The starting design is a 94-residue minibinder that lays a β-sheet against the molybdopterin synthase sulfur carrier subunit from Pseudomonadota. All structures and binding effects here are predicted in silico, not measured.

Target: MATIHYFASVREKLGLSSEQLELPSKVDTVSALVDMLIEQHDKQDGNWEGVLKTSSVLVAVNQSIAKFSSPIKDTDDIAFFPPVTGG

Starting design: MKIELEIGDVVVYIEDDGGMEIKAPNKTIYLDDNGGALAVSSDKNVVYFKPKDIEDLDREFLKKLLKKLDIPDKLDELAEPVELWKEFVKELRQ

Predicted starting complex, target first:
Amino acid sequence: MATIHYFASVREKLGLSSEQLELPSKVDTVSALVDMLIEQHDKQDGNWEGVLKTSSVLVAVNQSIAKFSSPIKDTDDIAFFPPVTGG
Amino acid sequence: MKIELEIGDVVVYIEDDGGMEIKAPNKTIYLDDNGGALAVSSDKNVVYFKPKDIEDLDREFLKKLLKKLDIPDKLDELAEPVELWKEFVKELRQ
Repeated sequence: MATIHYFASVREKLGLSSEQLELPSKVDTVSALVDMLIEQHDKQDGNWEGVLKTSSVLVAVNQSIAKFSSPIKDTDDIAFFPPVTGG
Repeated sequence: MKIELEIGDVVVYIEDDGGMEIKAPNKTIYLDDNGGALAVSSDKNVVYFKPKDIEDLDREFLKKLLKKLDIPDKLDELAEPVELWKEFVKELRQ
């Protein structure tokens, strides 16, 4: 099973800090995972889509910064978090 | 409730949902109430998560995290706030 973490404002907007999911073989990129999460959590209100697709959300896979095109496996840890703001 | 602590150029936030953030110039550590930890720098190559649970966020883990973020001198000052945060999370779960 993959473990999905939501941090900071992402956690606050979604109301969930983590979850575990079995990933179908077709869900093999972060982008495919995001579509799956939206389908599972949104029915009509679009909150998950609005947070994960239309905001400046960053992603990490197994302790590395990743891209939405990055590959994932059913055993991975995936984290969504906001941009680090600095000087 | 939100708690803010300043420790030199580091700011610590404890959120009312049990999250904790440790913010340094161009670096952030995110901690969650399930024991997840993520360290990110604006130069992008420092990501560090996943103890198994909140008790795994101990002094040795914090030491490694701070060293990776190049602020190891903050260990003694941050160790107590992290332990207080862990106690806060336990009270929230009651």

Binder residues T28, Y30, D32, L38 and V40 cover a nonpolar target patch formed by F7, A8, F81, P82 and V84. On one side, the binder's sixth strand runs along the target loop around Q63. On the other, binder D17 forms a salt bridge with target R11. Each variant is compared with the template, the best design so far.

## Variant 1: E21D + L38F

Per the model, E21D + L38F probably lowers affinity. Binder L38, on strand 5, rests against target F7 and F81, while E21 only grazes target A8. The variant cannot be placed reliably. A rigid ring may crowd the space leucine fills, though either mutation could be responsible.

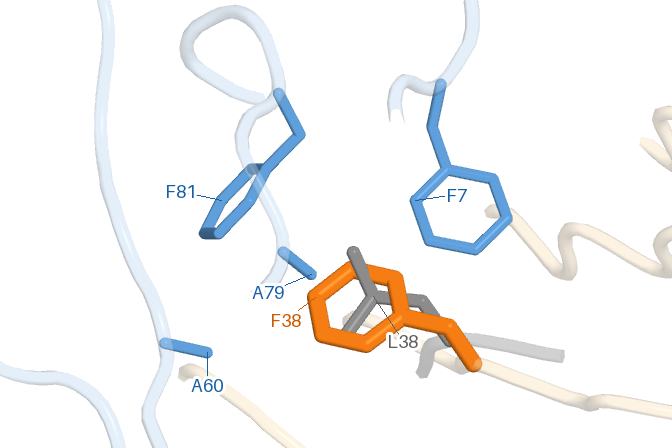
Close-up of L38F near target F7, A60, A79 and F81, with the old side chain gray, the new one orange and target residues blue. Here and below, any dashes link polar atoms that lie close in one sampled model; the text goes by what most predictions agree on, which may be fewer bonds.

## Variant 2: L38I + K44L

My read on L38I + K44L is a predicted loss in affinity. Binder K44 only brushes target I65, so attention falls on position 38. Isoleucine branches closer to the backbone than leucine and may fit the target's aromatic rings less well, but no dependable pose is available to check.

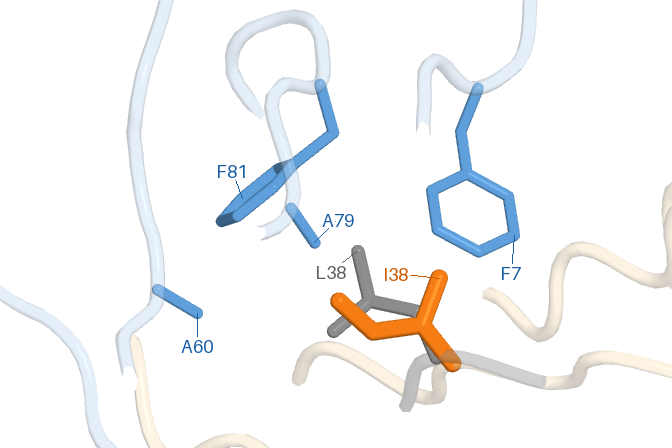
L38I beside target F7, A60, A79 and F81.

## Variant 3: N34L + V47S

With N34L + V47S, the complex is expected to form less readily. Binder loop residue N34 hydrogen-bonds to target S17 and S18, which a leucine side chain cannot do. Serine also offers less nonpolar surface than V47, which lies against target Q63, S64 and I65. The new pose is uncertain.

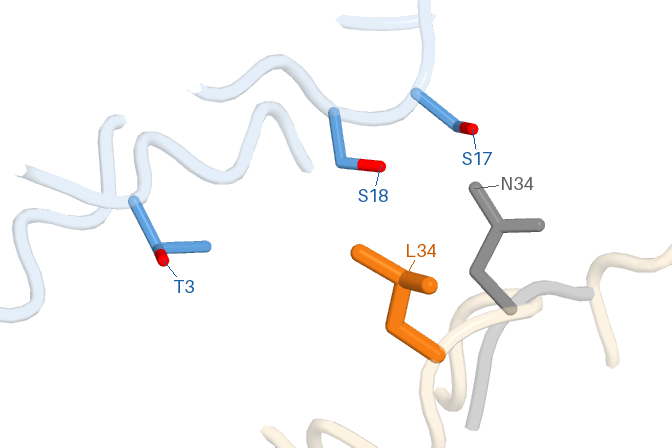
N34L with target T3, S17 and S18.

## Variant 4: V47K + K50R

The model suggests that V47K + K50R lowers affinity. A long, charged side chain replaces binder V47 beside the target's Q63 loop, while position 50, only just reaching target H5, stays positive. With no settled placement, the contacts do not explain the loss.

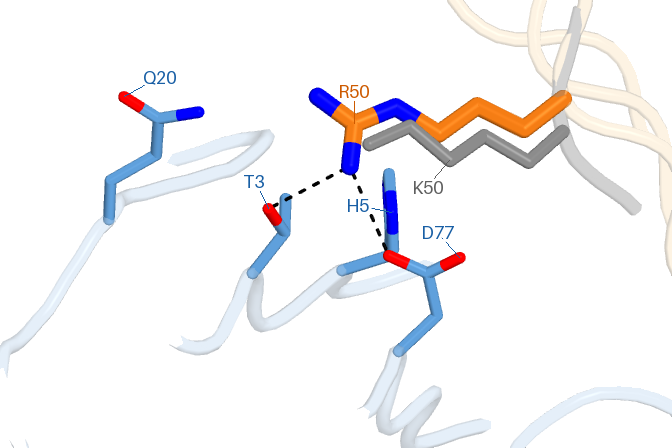
K50R near target T3, H5, Q20 and D77.

## Variant 5: Y30D + V47L

I read Y30D + V47L as a probable loss in predicted affinity. Binder Y30, on strand 4, covers target F7, A8 and P82. Aspartate removes that ring and brings a charge to a nonpolar surface. This seems costlier than enlarging V47, although the unresolved pose cannot confirm it.

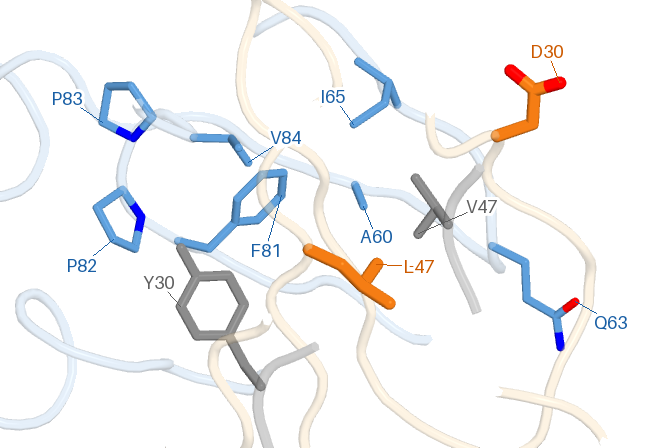
Y30D + V47L laid onto the template's pose, with target Q63, I65, F81, P82 and V84.

## Variant 6: E21A + F49L

If the binder takes E21A + F49L, the complex should form less readily, according to the model. Binder F49 contacts target N62, Q63 and D77, and its backbone hydrogen-bonds to Q63. Leucine may support that arrangement less well, and alanine trims the marginal E21. No clear binding mode emerges.

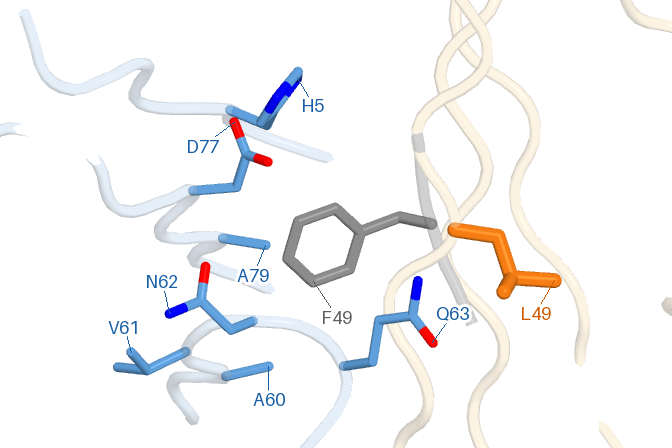
F49L superimposed on the template's pose, near target N62, Q63 and D77.

## Variant 7: L31N + F49W

Per the model, L31N + F49W lowers affinity sharply, and the pose becomes unreliable. Tryptophan may be too bulky for binder F49's place by target Q63. Binder L31 hardly reaches target R11, but asparagine is a poor strand former and could unsettle the sheet.

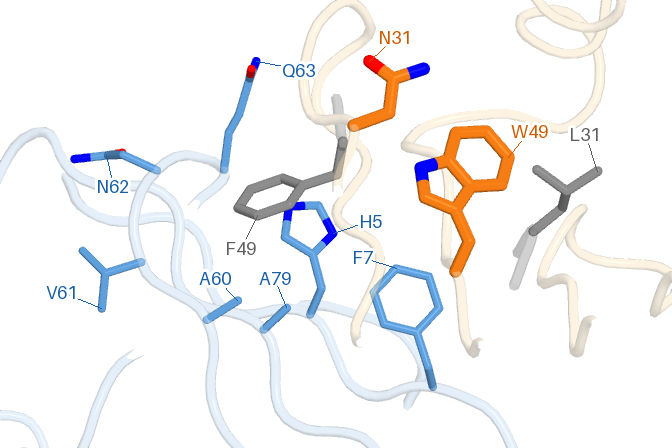
L31N + F49W laid onto the template's pose, with target H5, F7, N62 and Q63.

## Variant 8: L31A + K50E

My read on L31A + K50E is a computed drop in affinity. Binder L31 and K50 make only glancing contact with target R11 and H5, respectively, and the variant has no trustworthy pose. Glutamate might be repelled by nearby target D77, or alanine might weaken the binder's own packing.

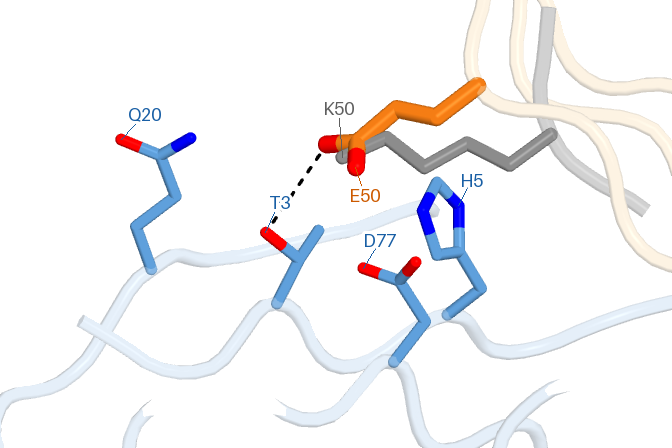
K50E near target T3, H5, Q20 and D77.

## Variant 9: E21D + D32Y

After E21D + D32Y, the complex is predicted to form less readily. Binder D32 lies against target F7, where an aromatic partner might look attractive, and E21 is shortened near target A8. The model cannot position this variant firmly, so the cause remains open.

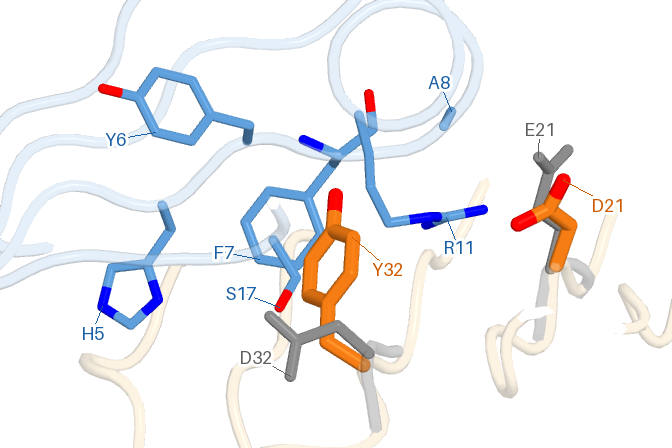
E21D + D32Y overlaid on the template's pose, with target F7, A8, R11 and S17.

## Variant 10: L38A + K44L

The model indicates that L38A + K44L lowers affinity. Alanine probably leaves a gap where binder L38 meets target F7 and F81, though the pose is undetermined. Larger, reshaped and smaller replacements for L38 have now all fared worse, each alongside another mutation.

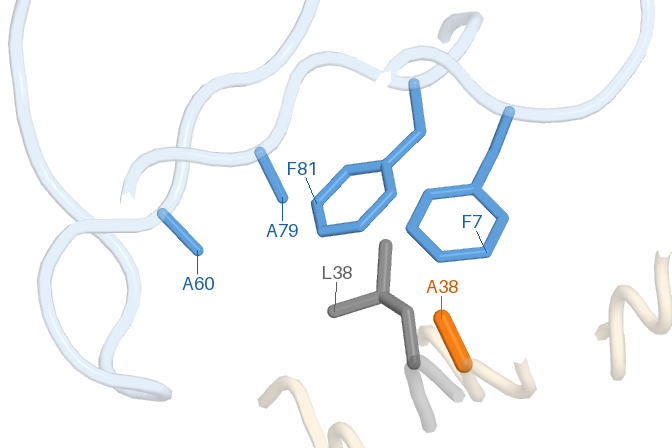
L38A facing target F7, A60, A79 and F81.

## Variant 11: Y30F + Y48M

I read Y30F + Y48M as a predicted gain in affinity. Without its hydroxyl, binder F30 keeps target F7, A8 and P82 and adds F81 and V84, plausibly suiting this nonpolar patch better. Binder Y48 only skimmed target Q63, whereas M48 contacts target N62 and A79 and makes a backbone hydrogen bond to Q63.

Binder V46 also gains target Q63 and S64, suggesting that strand 6 has shifted. Either mutation may contribute, and both enter the template.

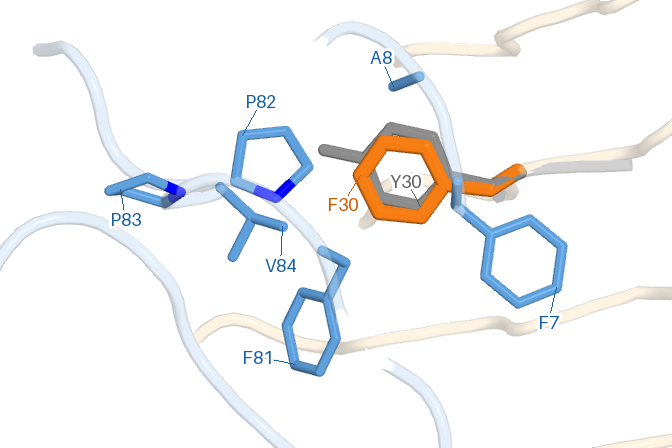
Y30F among target F7, A8, F81, P82 and V84.

## Variant 12: D33G + M48R

With D33G + M48R, the complex is expected to form less readily. Glycine loses binder D33's hydrogen bond to target S17, although binder N34 picks one up. R48 hydrogen-bonds to target H5 and leans on Q63, but gives up methionine's contacts with N62 and A79 and its backbone bond to Q63. The new polar contacts apparently do not compensate.

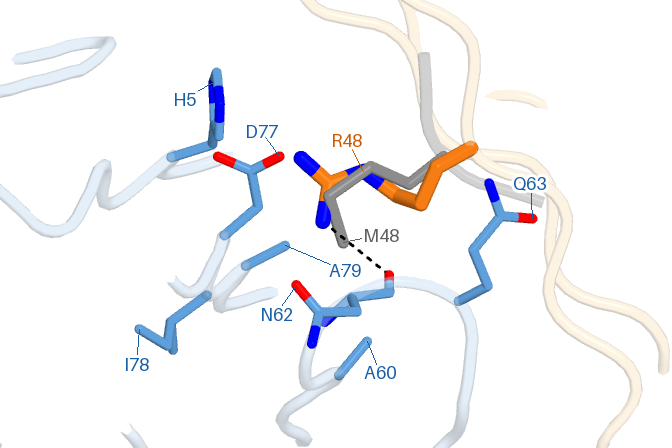
M48R with target H5, N62, Q63, D77 and A79.

## Variant 13: E15F + D32V

Per the model, E15F + D32V probably lowers affinity. In this template, binder E15 on strand 2 forms a salt bridge with target R11. Phenylalanine offers no charge to either R11 or neighboring E12, and valine alters binder D32's contact with target F7. The pose is too uncertain to separate these effects.

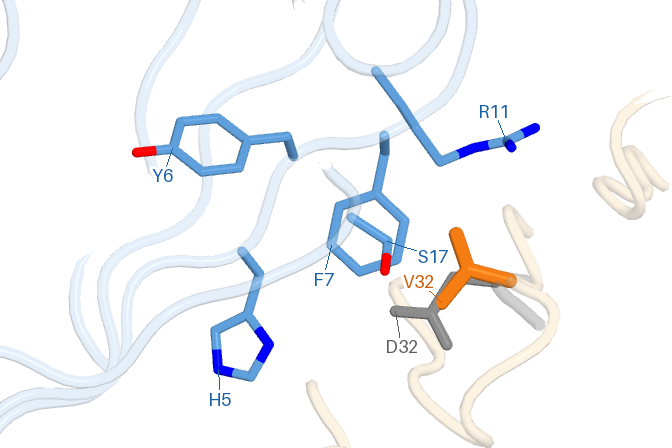
D32V near target H5, Y6, F7, R11 and S17.

## Variant 14: N26G + G36V

My read on N26G + G36V is a gain in modelled affinity. Binder position 26 holds no lasting target contact before or after. On strand 5, valine turns G36's faint touch into packing against target F7. Binder L38 gains target A79, M48 trades A79 for H5, and K50 loses target D77.

Valine favors strands and adds nonpolar surface, making it the likelier contributor. Both mutations are carried forward.

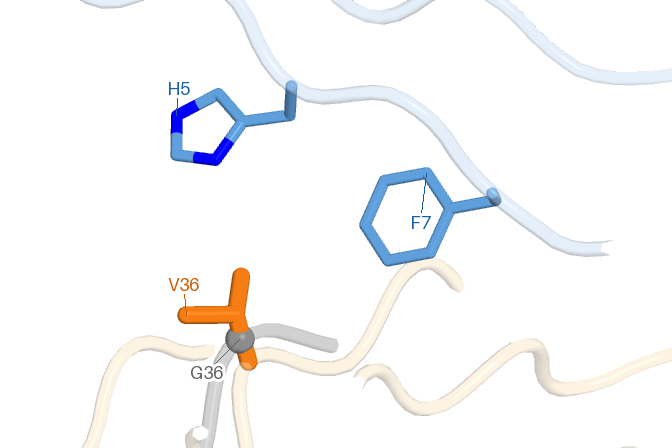
G36V beside target H5 and F7.

## Variant 15: N34D + M48R

Given N34D + M48R, the complex is predicted to form much less readily, with no credible pose. Binder N34 is only loosely near target S17 and S18, whereas M48 contacts target H5 and D77 and retains its backbone bond to Q63. Both variants containing R48 lose ground, which hints that this position prefers an uncharged side chain.

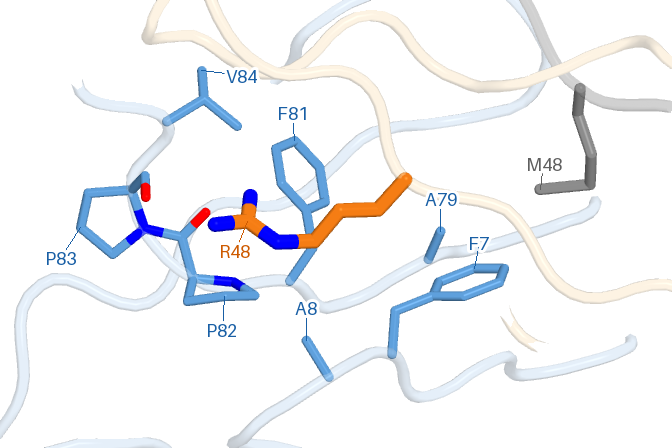
M48R laid onto the template's pose, with target F7, A79, F81, P82 and V84.

## Variant 16: E15K + K23Y

The model suggests that E15K + K23Y boosts affinity. Binder E15 paired with target R11 but also sat near the like-charged E12. K15 bridges to E12 instead, plausibly improving the charge balance at this target helix. Binder position 23 stays out of regular contact, E21 now lies near target E12, and D32 leaves target F7. Both mutations join the template.

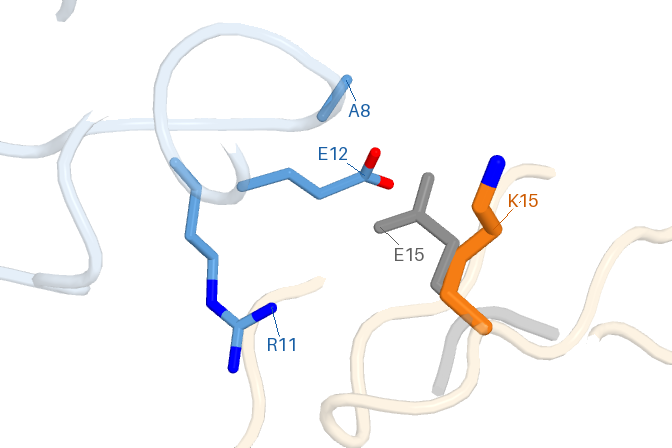
E15K by target A8, R11 and E12.

## Variant 17: V47K + E60S

I read V47K + E60S as a predicted gain in affinity. Binder position 47 now only grazes target Q63, as either valine or lysine, and position 60 in helix 1 makes no persistent target contact. Binder M48 exchanges packing with target D77 for Q63, but this hardly explains the gain.

Both mutations are kept. V47K fared worse in variant 4, so its partner mutation or the changed template evidently matters.

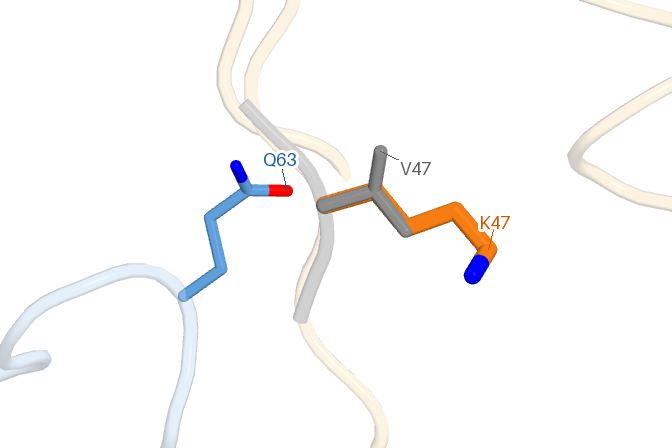
V47K next to target Q63.

## Variant 18: E21D + L69Y

With E21D + L69Y, the complex is expected to form less readily. Binder E21, on strand 3, now rests against target A8 despite the nearby negative E12, and the shorter aspartate scarcely reaches A8. Position 69 in the binder's helix stays off the interface, so any effect there is probably indirect.

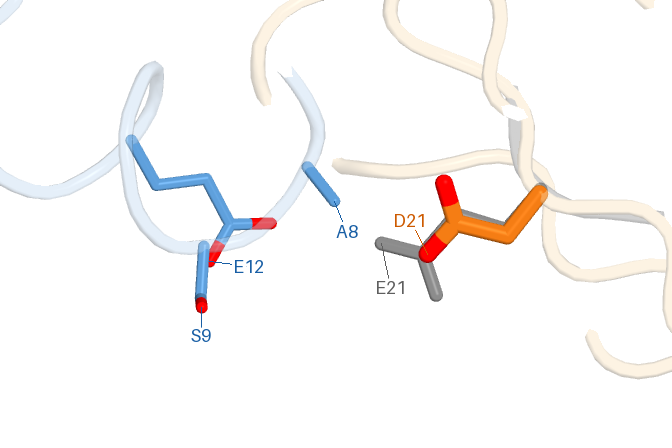
E21D with target A8, S9 and E12.

## Variant 19: K67S + L69Y

Per the model, K67S + L69Y lowers affinity substantially. Neither binder helix position engages the target before or after, and binder M48 even regains target D77, so the contacts do not explain the loss. Serine is a weaker helix former and tyrosine is bulkier than leucine, so the binder's fold may suffer.

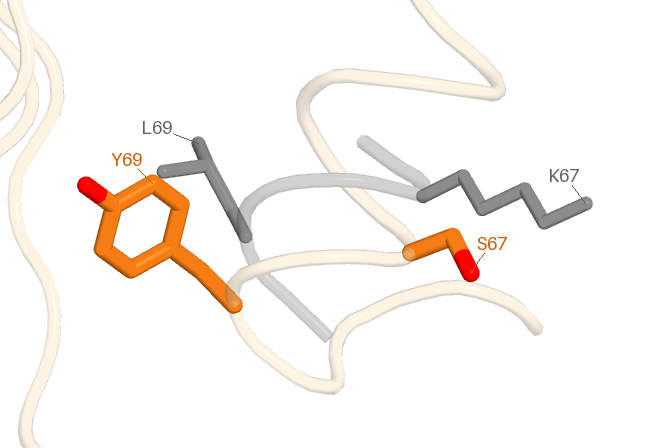
K67S + L69Y, with no target residue close enough to be drawn.

## The best design

Variant 17 is the best overall, with a confidently modelled interface and predicted binding far better than the starting design's. It carries E15K + K23Y + N26G + Y30F + G36V + V47K + Y48M + E60S.

Final design: MKIELEIGDVVVYIKDDGGMEIYAPGKTIFLDDNGVALAVSSDKNVKMFKPKDIEDLDRSFLKKLLKKLDIPDKLDELAEPVELWKEFVKELRQ

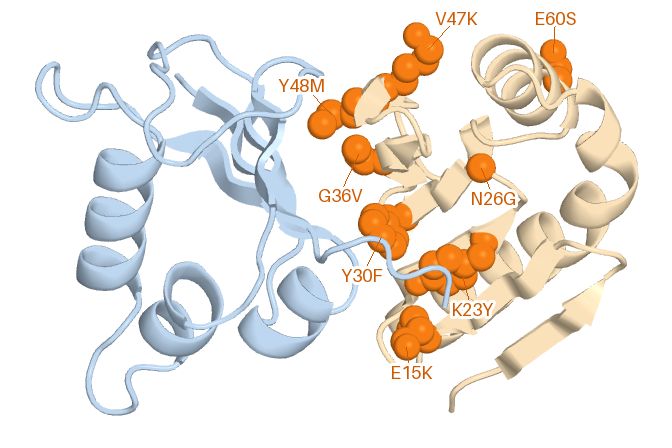
The whole final complex, with the target pale blue, the binder pale orange and side chains that differ from the start as orange spheres.

## What this target wants

The predictions favor nonpolar coverage of target F7, F81 and their neighbors. Binder F30 supplies a ring without a hydroxyl, L38 a mid-sized aliphatic side chain, and V36, V40 and T28 compact, β-branched ones. Along the target's Q63 loop, they favor binder V46 and the flexible, uncharged M48, whose backbone hydrogen-bonds to Q63.

Around the rim, they favor complementary charges: binder K15 with target E12, binder D17 and D33 with target R11, and binder K50 with target D77. Binder D33 also hydrogen-bonds to target S17, and E21 has the length to reach target A8.

The predictions disfavor binder variants with aspartate at 21 or 30, arginine at 48, tyrosine at 69, or replacements for L38 or, in the starting design, F49. Because every mutation was tested in a pair, these preferences are inferences rather than isolated effects.